# Antibody variants against D-alanyl-D-alanine carboxypeptidase

The surface of D-alanyl-D-alanine carboxypeptidase covered by this antibody Fv consisted mostly of loops and helices, with an aromatic patch among acidic and basic side chains. All structures and binding effects described here were computed, not measured.

Target sequence: MRQWDQRSLKNLQGIHPELRRVMDRALQDSPFPFIITEGLRTIERQRELVRIGASKTLNSRHLTGHAVDLVPFVDIDKDGKVESEEMYAWPLYHRLAPAIKAAAQSENVPIVWGGDWRFKDGPHWELSWKAYPA

Starting design: VH: QVQLVQSGAEVKKPGASVKVSCKASGYTFTDDPIHWVRQAPGQGLEWMGYINSYSGGAKYNEKFKGKATMTSDTSASTAYMELSSLRSDDTAVYYCARFIYRRGGLDYWGQGTTVTVSS VL: DIVMTQSPSTLSASVGDRVTITCKASQSIDIALAWYQQKPGKAPKLLISDASRLQSGVPSRFSGSGSGTEFTLTISSLQPDDFATYFCQQNYGAVFTFGQGTKLEIK

Modelled complex:
Amino acid sequence: MRQWDQRSLKNLQGIHPELRRVMDRALQDSPFPFIITEGLRTIERQRELVRIGASKTLNSRHLTGHAVDLVPFVDIDKDGKVESEEMYAWPLYHRLAPAIKAAAQSENVPIVWGGDWRFKDGPHWELSWKAYPA
Amino acid sequence: QVQLVQSGAEVKKPGASVKVSCKASGYTFTDDPIHWVRQAPGQGLEWMGYINSYSGGAKYNEKFKGKATMTSDTSASTAYMELSSLRSDDTAVYYCARFIYRRGGLDYWGQGTTVTVSS
Amino acid sequence: DIVMTQSPSTLSASVGDRVTITCKASQSIDIALAWYQQKPGKAPKLLISDASRLQSGVPSRFSGSGSGTEFTLTISSLQPDDFATYFCQQNYGAVFTFGQGTKLEIK
Repeated sequence: MRQWDQRSLKNLQGIHPELRRVMDRALQDSPFPFIITEGLRTIERQRELVRIGASKTLNSRHLTGHAVDLVPFVDIDKDGKVESEEMYAWPLYHRLAPAIKAAAQSENVPIVWGGDWRFKDGPHWELSWKAYPA
Repeated sequence: QVQLVQSGAEVKKPGASVKVSCKASGYTFTDDPIHWVRQAPGQGLEWMGYINSYSGGAKYNEKFKGKATMTSDTSASTAYMELSSLRSDDTAVYYCARFIYRRGGLDYWGQGTTVTVSS
Repeated sequence: DIVMTQSPSTLSASVGDRVTITCKASQSIDIALAWYQQKPGKAPKLLISDASRLQSGVPSRFSGSGSGTEFTLTISSLQPDDFATYFCQQNYGAVFTFGQGTKLEIK
């Protein structure tokens, strides 16, 4: 059984219980491990992200614990040797996303992936605004 | 403010080795990997690989496997790249840079370390 | 490896001109493309990530567009400070590659 590393445990503090339930299931069911790199965010940090162009809104779901950022933790170089764990690769986001969506469906928790947006955000997952309006 | 400060210029003879350091400050070192990029005189940028500062694992451009070794010391917030069996064509500026996984870019760069290999 | 090909290799233009630099990938990289500016003797500076996301502190005359295999960097009104070499870079997979660079010379 896969367990959250210490960085993920820290970042999962304060997130919505239903989002936590999805992430716990997704960790077990996904094709490879991943880590949570951000969860609950302060308004001060959000303002800085908007100022530097890293975010387009002051209405981030991270402010209320309705979102997490996550990255794959696997080597994809395909040289037959595992030399490092990957933290960023779009092919891995695309492999991970169906598993996370399936976990959310199994938990009956509507979820949205930032990688499906026009202005794509591969690490980002959030609870549906329709189902969780605040 | 995020800052990457590299060790100073090095002059080496063929066959020697060199270890370049890259000290990070202004962010949590284990949050983002450090990439290494070289630039030979008058040439473009060439990606060498990265060190995952969280796990300690490295990924190399195949061209530099066996030439470069990338490591980190999390207690010192410092990444290292060692080049072995130096040749004159290893003469270049070597940069470290932070990759910001959220947005897919090398957003902060060290000042560069010039390594000169001459007989 | 994903090969990134820039054009032109060298571009001469006057202050006030609109310039466009293109970058072509040997396979689709979705939007996973960054643009860097490098001045002589200096480290590269990130201008644009995710094909079109302008970095903080970068003048709004810079813009990026494209997805898949073809990408452009545009400077809408060239300034003297824009004399530099420009590089694109794909970060679609774990192995990154740079374009060969475009030297922008001010007439």

Residues are numbered sequentially along each chain, not by an antibody numbering scheme. A script chose the swaps, and each variant was built on the best design so far and compared with it.

## 1. Heavy Y54→P, heavy A58→Y and light Y92→M

In CDR-H2, heavy Y54 hydrogen-bonded to target D5 and lay against D5, R7, I35 and F73, while heavy A58 grazed target E83. Light Y92, in CDR-L3, rested on target W90 and P91 and shared a backbone hydrogen bond with W90.

Predicted binding was weaker than that of the starting design. The variant could not be placed reliably on the target. Losing the aromatic rings may have cost packing, but no single swap could be blamed.

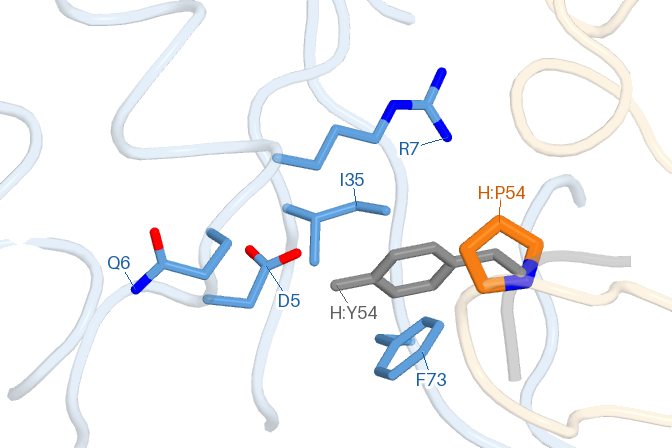
Heavy Y54→P laid onto the earlier design's pose, with the old side chain gray, the new one orange and target D5, R7, I35 and F73 blue. The close-ups each come from a single predicted structure, whose polar contacts are dashed; the text follows the consensus of the predictions, so the two can differ.

## 2. Heavy D31→E, heavy A58→Y and light I31→Y

Heavy D31, in CDR-H1, held target R7 through a salt bridge and a backbone hydrogen bond. Heavy A58 brushed target E83, and light I31, in CDR-L1, leaned on target K120.

Together the swaps were predicted to be binding-neutral and were not kept. Heavy E31 paired with target R45 instead, heavy Y58 skimmed target K81 through S84, and light Y31 still met target K120. Heavy Y101 lost its packing against target T37. The variant seemed largely to trade contacts for similar ones.

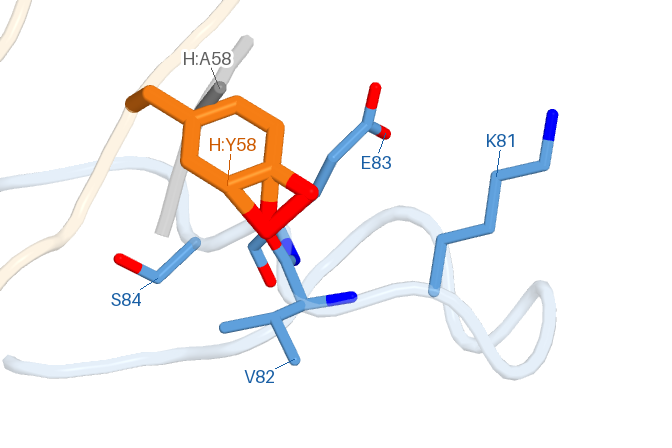
Heavy A58→Y beside target K81, V82, E83 and S84.

## 3. Heavy D31→Y

This swap replaced the acid paired with target R7 by a bulky, neutral ring.

Introducing it brought a decline in predicted binding. No dependable bound structure emerged, but the loss of charge was a plausible cause: aspartate and glutamate had each found a target arginine, whereas tyrosine cannot form a salt bridge.

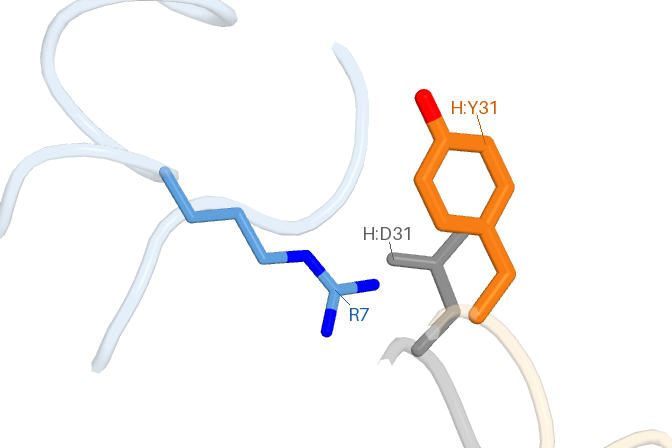
Heavy D31→Y with target R7.

## 4. Heavy Y54→Q

Glutamine replaced the CDR-H2 ring that hydrogen-bonded to target D5 and also covered R7, I35 and F73.

Relative to the best design so far, computed binding deteriorated. The new contacts were uncertain. Glutamine can still form hydrogen bonds, but it may have offered too little surface to lie along target R7.

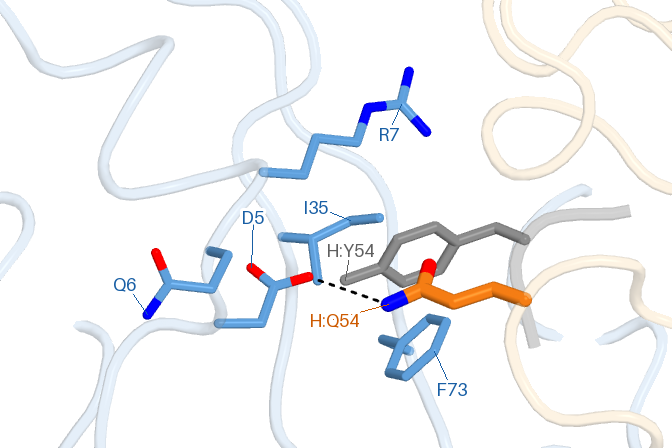
Heavy Y54→Q among target D5, Q6, R7, I35 and F73.

## 5. Light Y92→F

This swap removed only the hydroxyl from the tyrosine resting on target W90 and P91.

The predicted effect on binding was unfavorable, and the binder's position was left unclear. The earlier contacts did not explain this, since phenylalanine retains both the ring and the backbone that bonded to target W90.

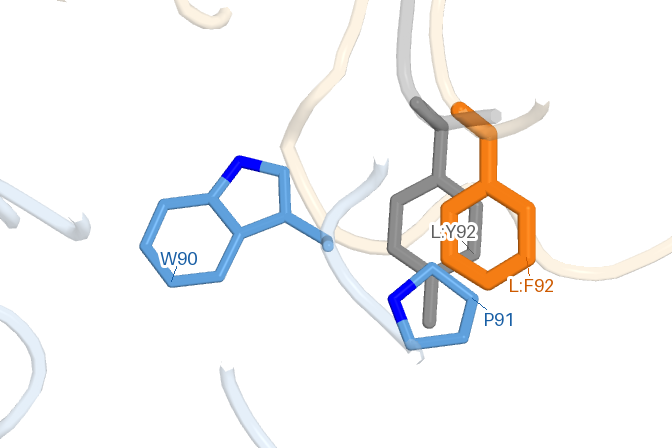
Light Y92→F next to target W90 and P91.

## 6. Light N91→R

Light N91, in CDR-L3, made only glancing contact with target Y88 and W90.

With arginine there, modelled binding was weaker than that of the best design so far. The complex was too uncertain to show new contacts. A long, charged side chain may have been hard to accommodate beside these aromatic residues.

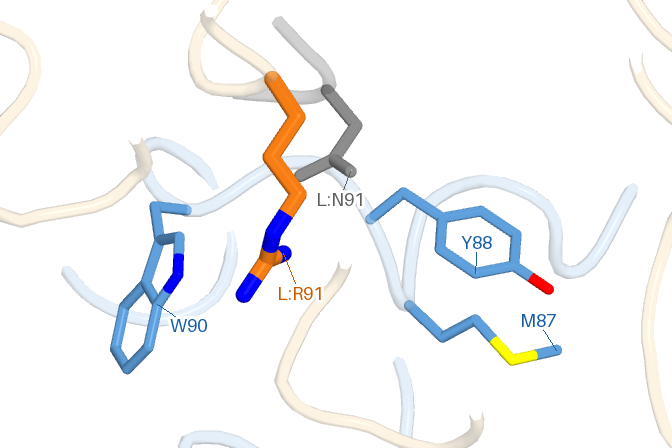
Light N91→R near target M87, Y88 and W90.

## 7. Heavy R103→L, light Y92→L and light A94→H

Heavy R103, in CDR-H3, formed a salt bridge with target D121 and lay against A54, hydrogen-bonding to its backbone. Light Y92 sat on target W90 and P91, and light A94 skirted target I76, E86, Y88 and A89.

The combination was a loss for predicted binding and gave no trustworthy placement. Removing the salt bridge, removing the tyrosine ring or adding bulk at light position 94 could each have contributed.

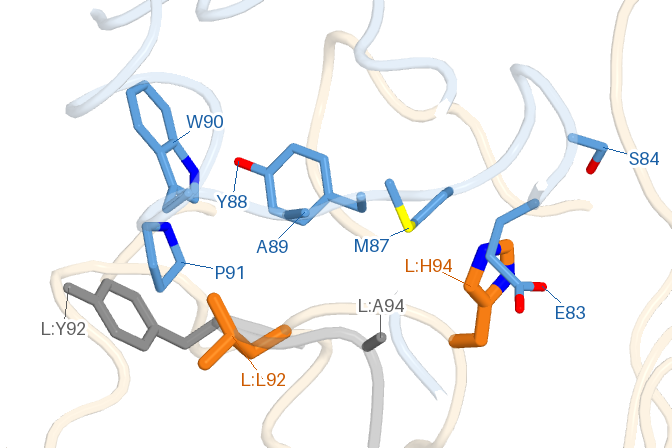
Light A94→H and Y92→L with target M87, Y88, A89, W90 and P91.

## 8. Heavy K59→E

Heavy K59, in CDR-H2, formed a salt bridge with target D77, and this swap reversed its charge.

The result was a decline in computed binding. Although the new geometry could not be established, repulsion was a likely reason, because this target loop is rich in aspartate and glutamate.

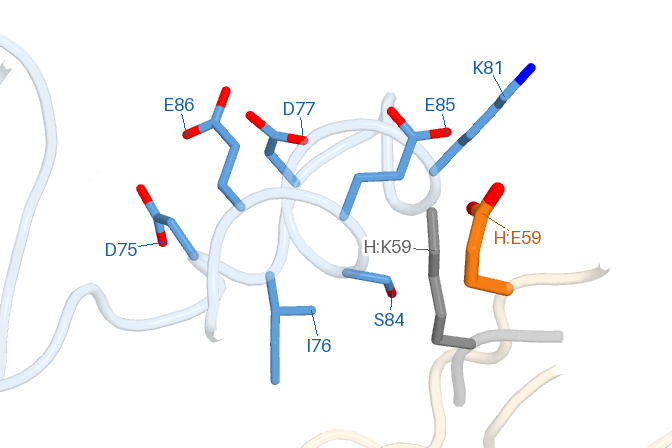
Heavy K59→E by target D75, D77, E85 and E86.

## 9. Heavy A58→T

Threonine put a branched, polar side chain where heavy A58 had only just reached target E83.

Predicted binding deteriorated, with no well-defined complex. The contacts offered no explanation, and size alone seemed an unlikely one, since the larger tyrosine had been tolerated alongside other swaps in variant 2.

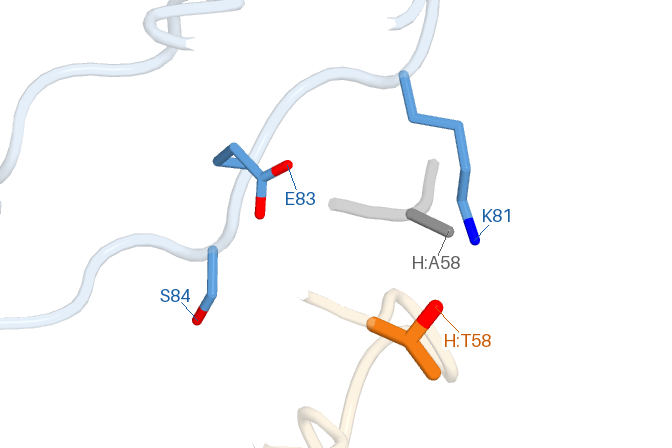
Heavy A58→T with target K81, E83 and S84.

## 10. Heavy Y50→D, heavy R102→K and light Y92→R

Heavy Y50, in CDR-H2, lightly touched target S84, E85 and E86. Heavy R102, in CDR-H3, formed salt bridges with target E38 and D69, close to the like charges of R41 and R45. Light Y92 lay against target W90 and P91.

The set was unfavorable for predicted binding, and its bound arrangement remained unresolved. Placing an acid near target glutamates may have hurt, as may losing light Y92, but the effects could not be separated.

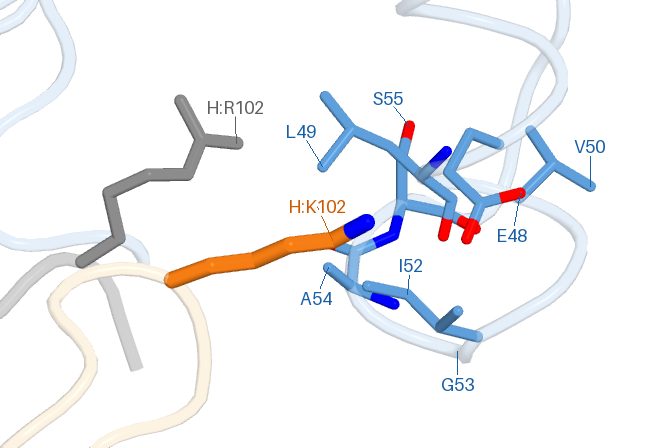
Heavy R102→K laid onto the earlier design's pose, with target E48, L49, I52, G53 and A54.

## 11. Light A32→Q

Light A32, in CDR-L1, scarcely reached target W90 with its methyl group.

Predicted binding of the glutamine variant was far stronger than that of the starting design, and it became the best design so far. Light Q32 packed against target W90 and hydrogen-bonded to it, suggesting that the longer side chain filled unused space.

Contacts also shifted elsewhere. Heavy V2 met target I52, heavy G26 gained a backbone hydrogen bond to target R51, and heavy D31 moved its salt bridge from target R7 to R45. Heavy Y54 lost its hydrogen bond to target D5 and its packing against I35.

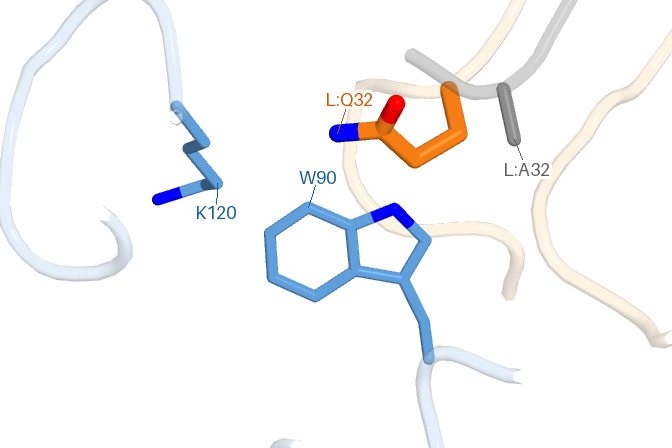
Light A32→Q with target W90 and K120.

## 12. Heavy Y101→M

In the design carrying light Q32, heavy Y101 of CDR-H3 lay against target M87, Y88 and P123.

Methionine was a gain for predicted binding and was carried forward. It kept target Y88 and P123, gave up M87 and reached W90 and Y93. A flexible, nonpolar chain probably fitted among these rings better than a rigid tyrosine did. The gain came even though heavy R102 lost its salt bridge to target D69.

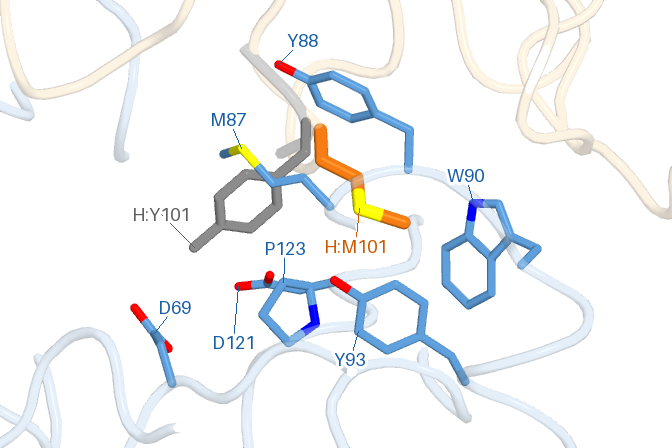
Heavy Y101→M among target M87, Y88, W90, Y93 and P123.

## 13. Heavy R103→V, light Q32→R and light G93→D

Heavy R103 now rested on target G53 and hydrogen-bonded to its backbone. Light Q32 held target W90, and light G93, in CDR-L3, grazed target Y88 and A89.

Introducing these swaps gave no appreciable shift in modelled binding, and they were not kept. Light R32 still packed against target W90, without the hydrogen bond, and also met the like-charged target K120. Heavy V103 and light D93 made only faint contacts. The retained packing may have been enough, or opposing effects may have cancelled.

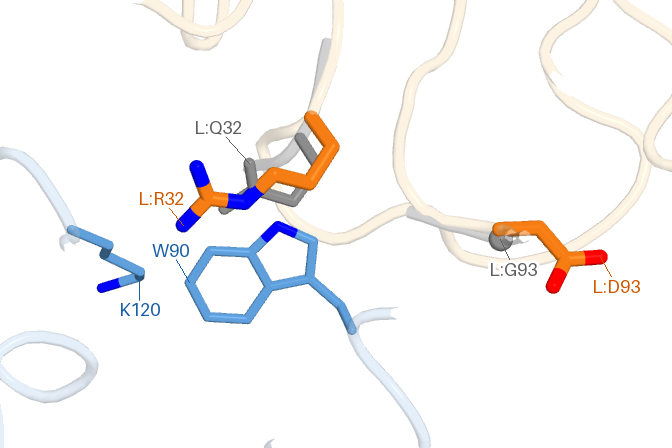
Light Q32→R and G93→D with target W90 and K120.

## 14. Heavy H35→N, light D50→Y and light A94→N

Heavy H35, in CDR-H1, packed against target Y88 and hydrogen-bonded to it. Light D50, in CDR-L2, lay against target F119, and light A94 brushed target I76, E86 and A89.

Relative to the best design so far, predicted binding deteriorated. Heavy N35 kept the bond to target Y88 but not the packing. Light Y50 met target K120 instead of F119 and bonded to its backbone, while light N94 only grazed target A89. Heavy Y50 gained a hydrogen bond to the backbone of target M87, and light Q32 lost its own to target W90. Poorer contact with the target's aromatic residues may have outweighed the additions.

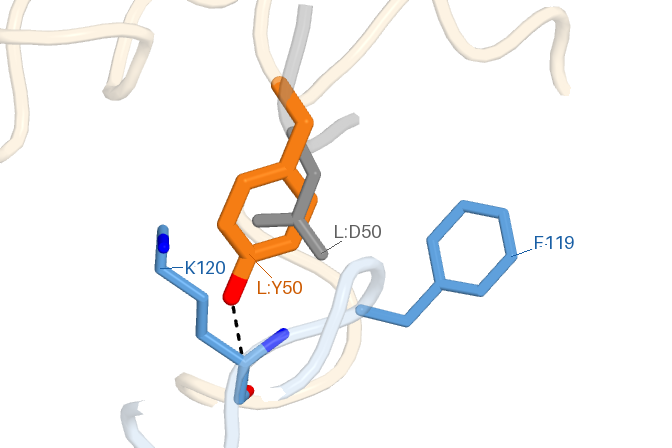
Light D50→Y beside target F119 and K120.

## 15. Heavy Y54→R, heavy R103→I and light G93→D

Heavy Y54 leaned on target R7, heavy R103 touched and hydrogen-bonded to target G53, and light G93 skimmed target Y88 and A89.

The combination was favorable for predicted binding and was kept. Heavy R54 lay along target R7 despite their like charges, heavy I103 packed against target G53 without the hydrogen bond, and light D93 remained peripheral. Heavy N52 and S55 gained hydrogen bonds to target E83, with N52 also packing against it. A closer fit of CDR-H2 to the acidic loop may explain the gain, but no swap could be credited alone.

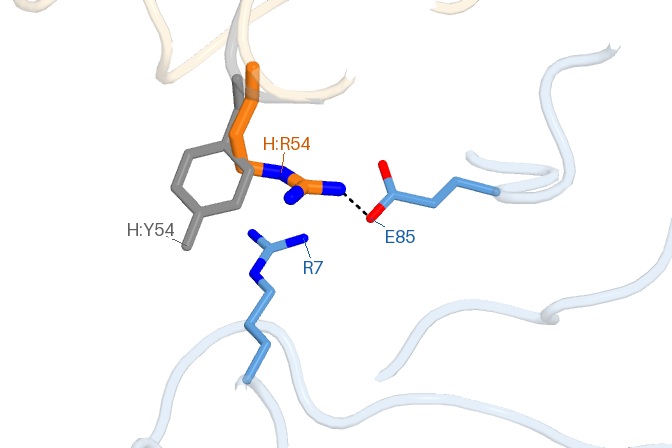
Heavy Y54→R with target R7 and E85.

## The final design and what the target wants

Variant 15 was the best overall, with predicted binding far stronger than at the start and a confidently modelled interface. It carried heavy Y54→R, Y101→M and R103→I, together with light A32→Q and G93→D.

Final design: VH: QVQLVQSGAEVKKPGASVKVSCKASGYTFTDDPIHWVRQAPGQGLEWMGYINSRSGGAKYNEKFKGKATMTSDTSASTAYMELSSLRSDDTAVYYCARFIMRIGGLDYWGQGTTVTVSS VL: DIVMTQSPSTLSASVGDRVTITCKASQSIDIQLAWYQQKPGKAPKLLISDASRLQSGVPSRFSGSGSGTEFTLTISSLQPDDFATYFCQQNYDAVFTFGQGTKLEIK

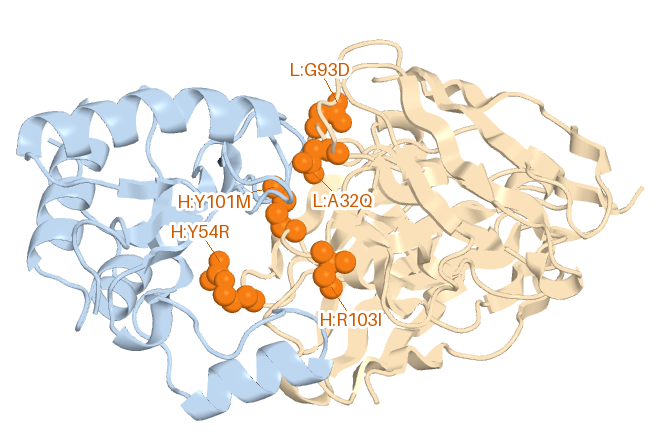
The whole final complex, with the target pale blue, the binder pale orange and side chains that differ from the start as orange spheres.

The predictions chiefly favored close contact with target Y88 and W90. The clearest preferences were for a side chain long enough to reach W90 at light position 32, such as glutamine, and a flexible, nonpolar methionine at heavy position 101. Heavy P33, H35, Y50 and F99 and light F96 surrounded target Y88. Tyrosine was favored at light position 92, where every variant that replaced it fared worse.

Around this patch, the predictions mostly favored complementary charges: an acid at heavy position 31 for target R45, and lysine at heavy position 59 for the acidic loop. The final model also paired heavy R102 with target D121 and light D30 with target K120, while the small, polar heavy N52 and S55 bonded to target E83. Heavy R54, heavy I103 and light D93 were supported only as a set.

The single swaps to avoid, on these predictions, were tyrosine at heavy position 31, glutamine at heavy 54, threonine at heavy 58, glutamate at heavy 59, arginine at light 91 and even the conservative phenylalanine at light 92.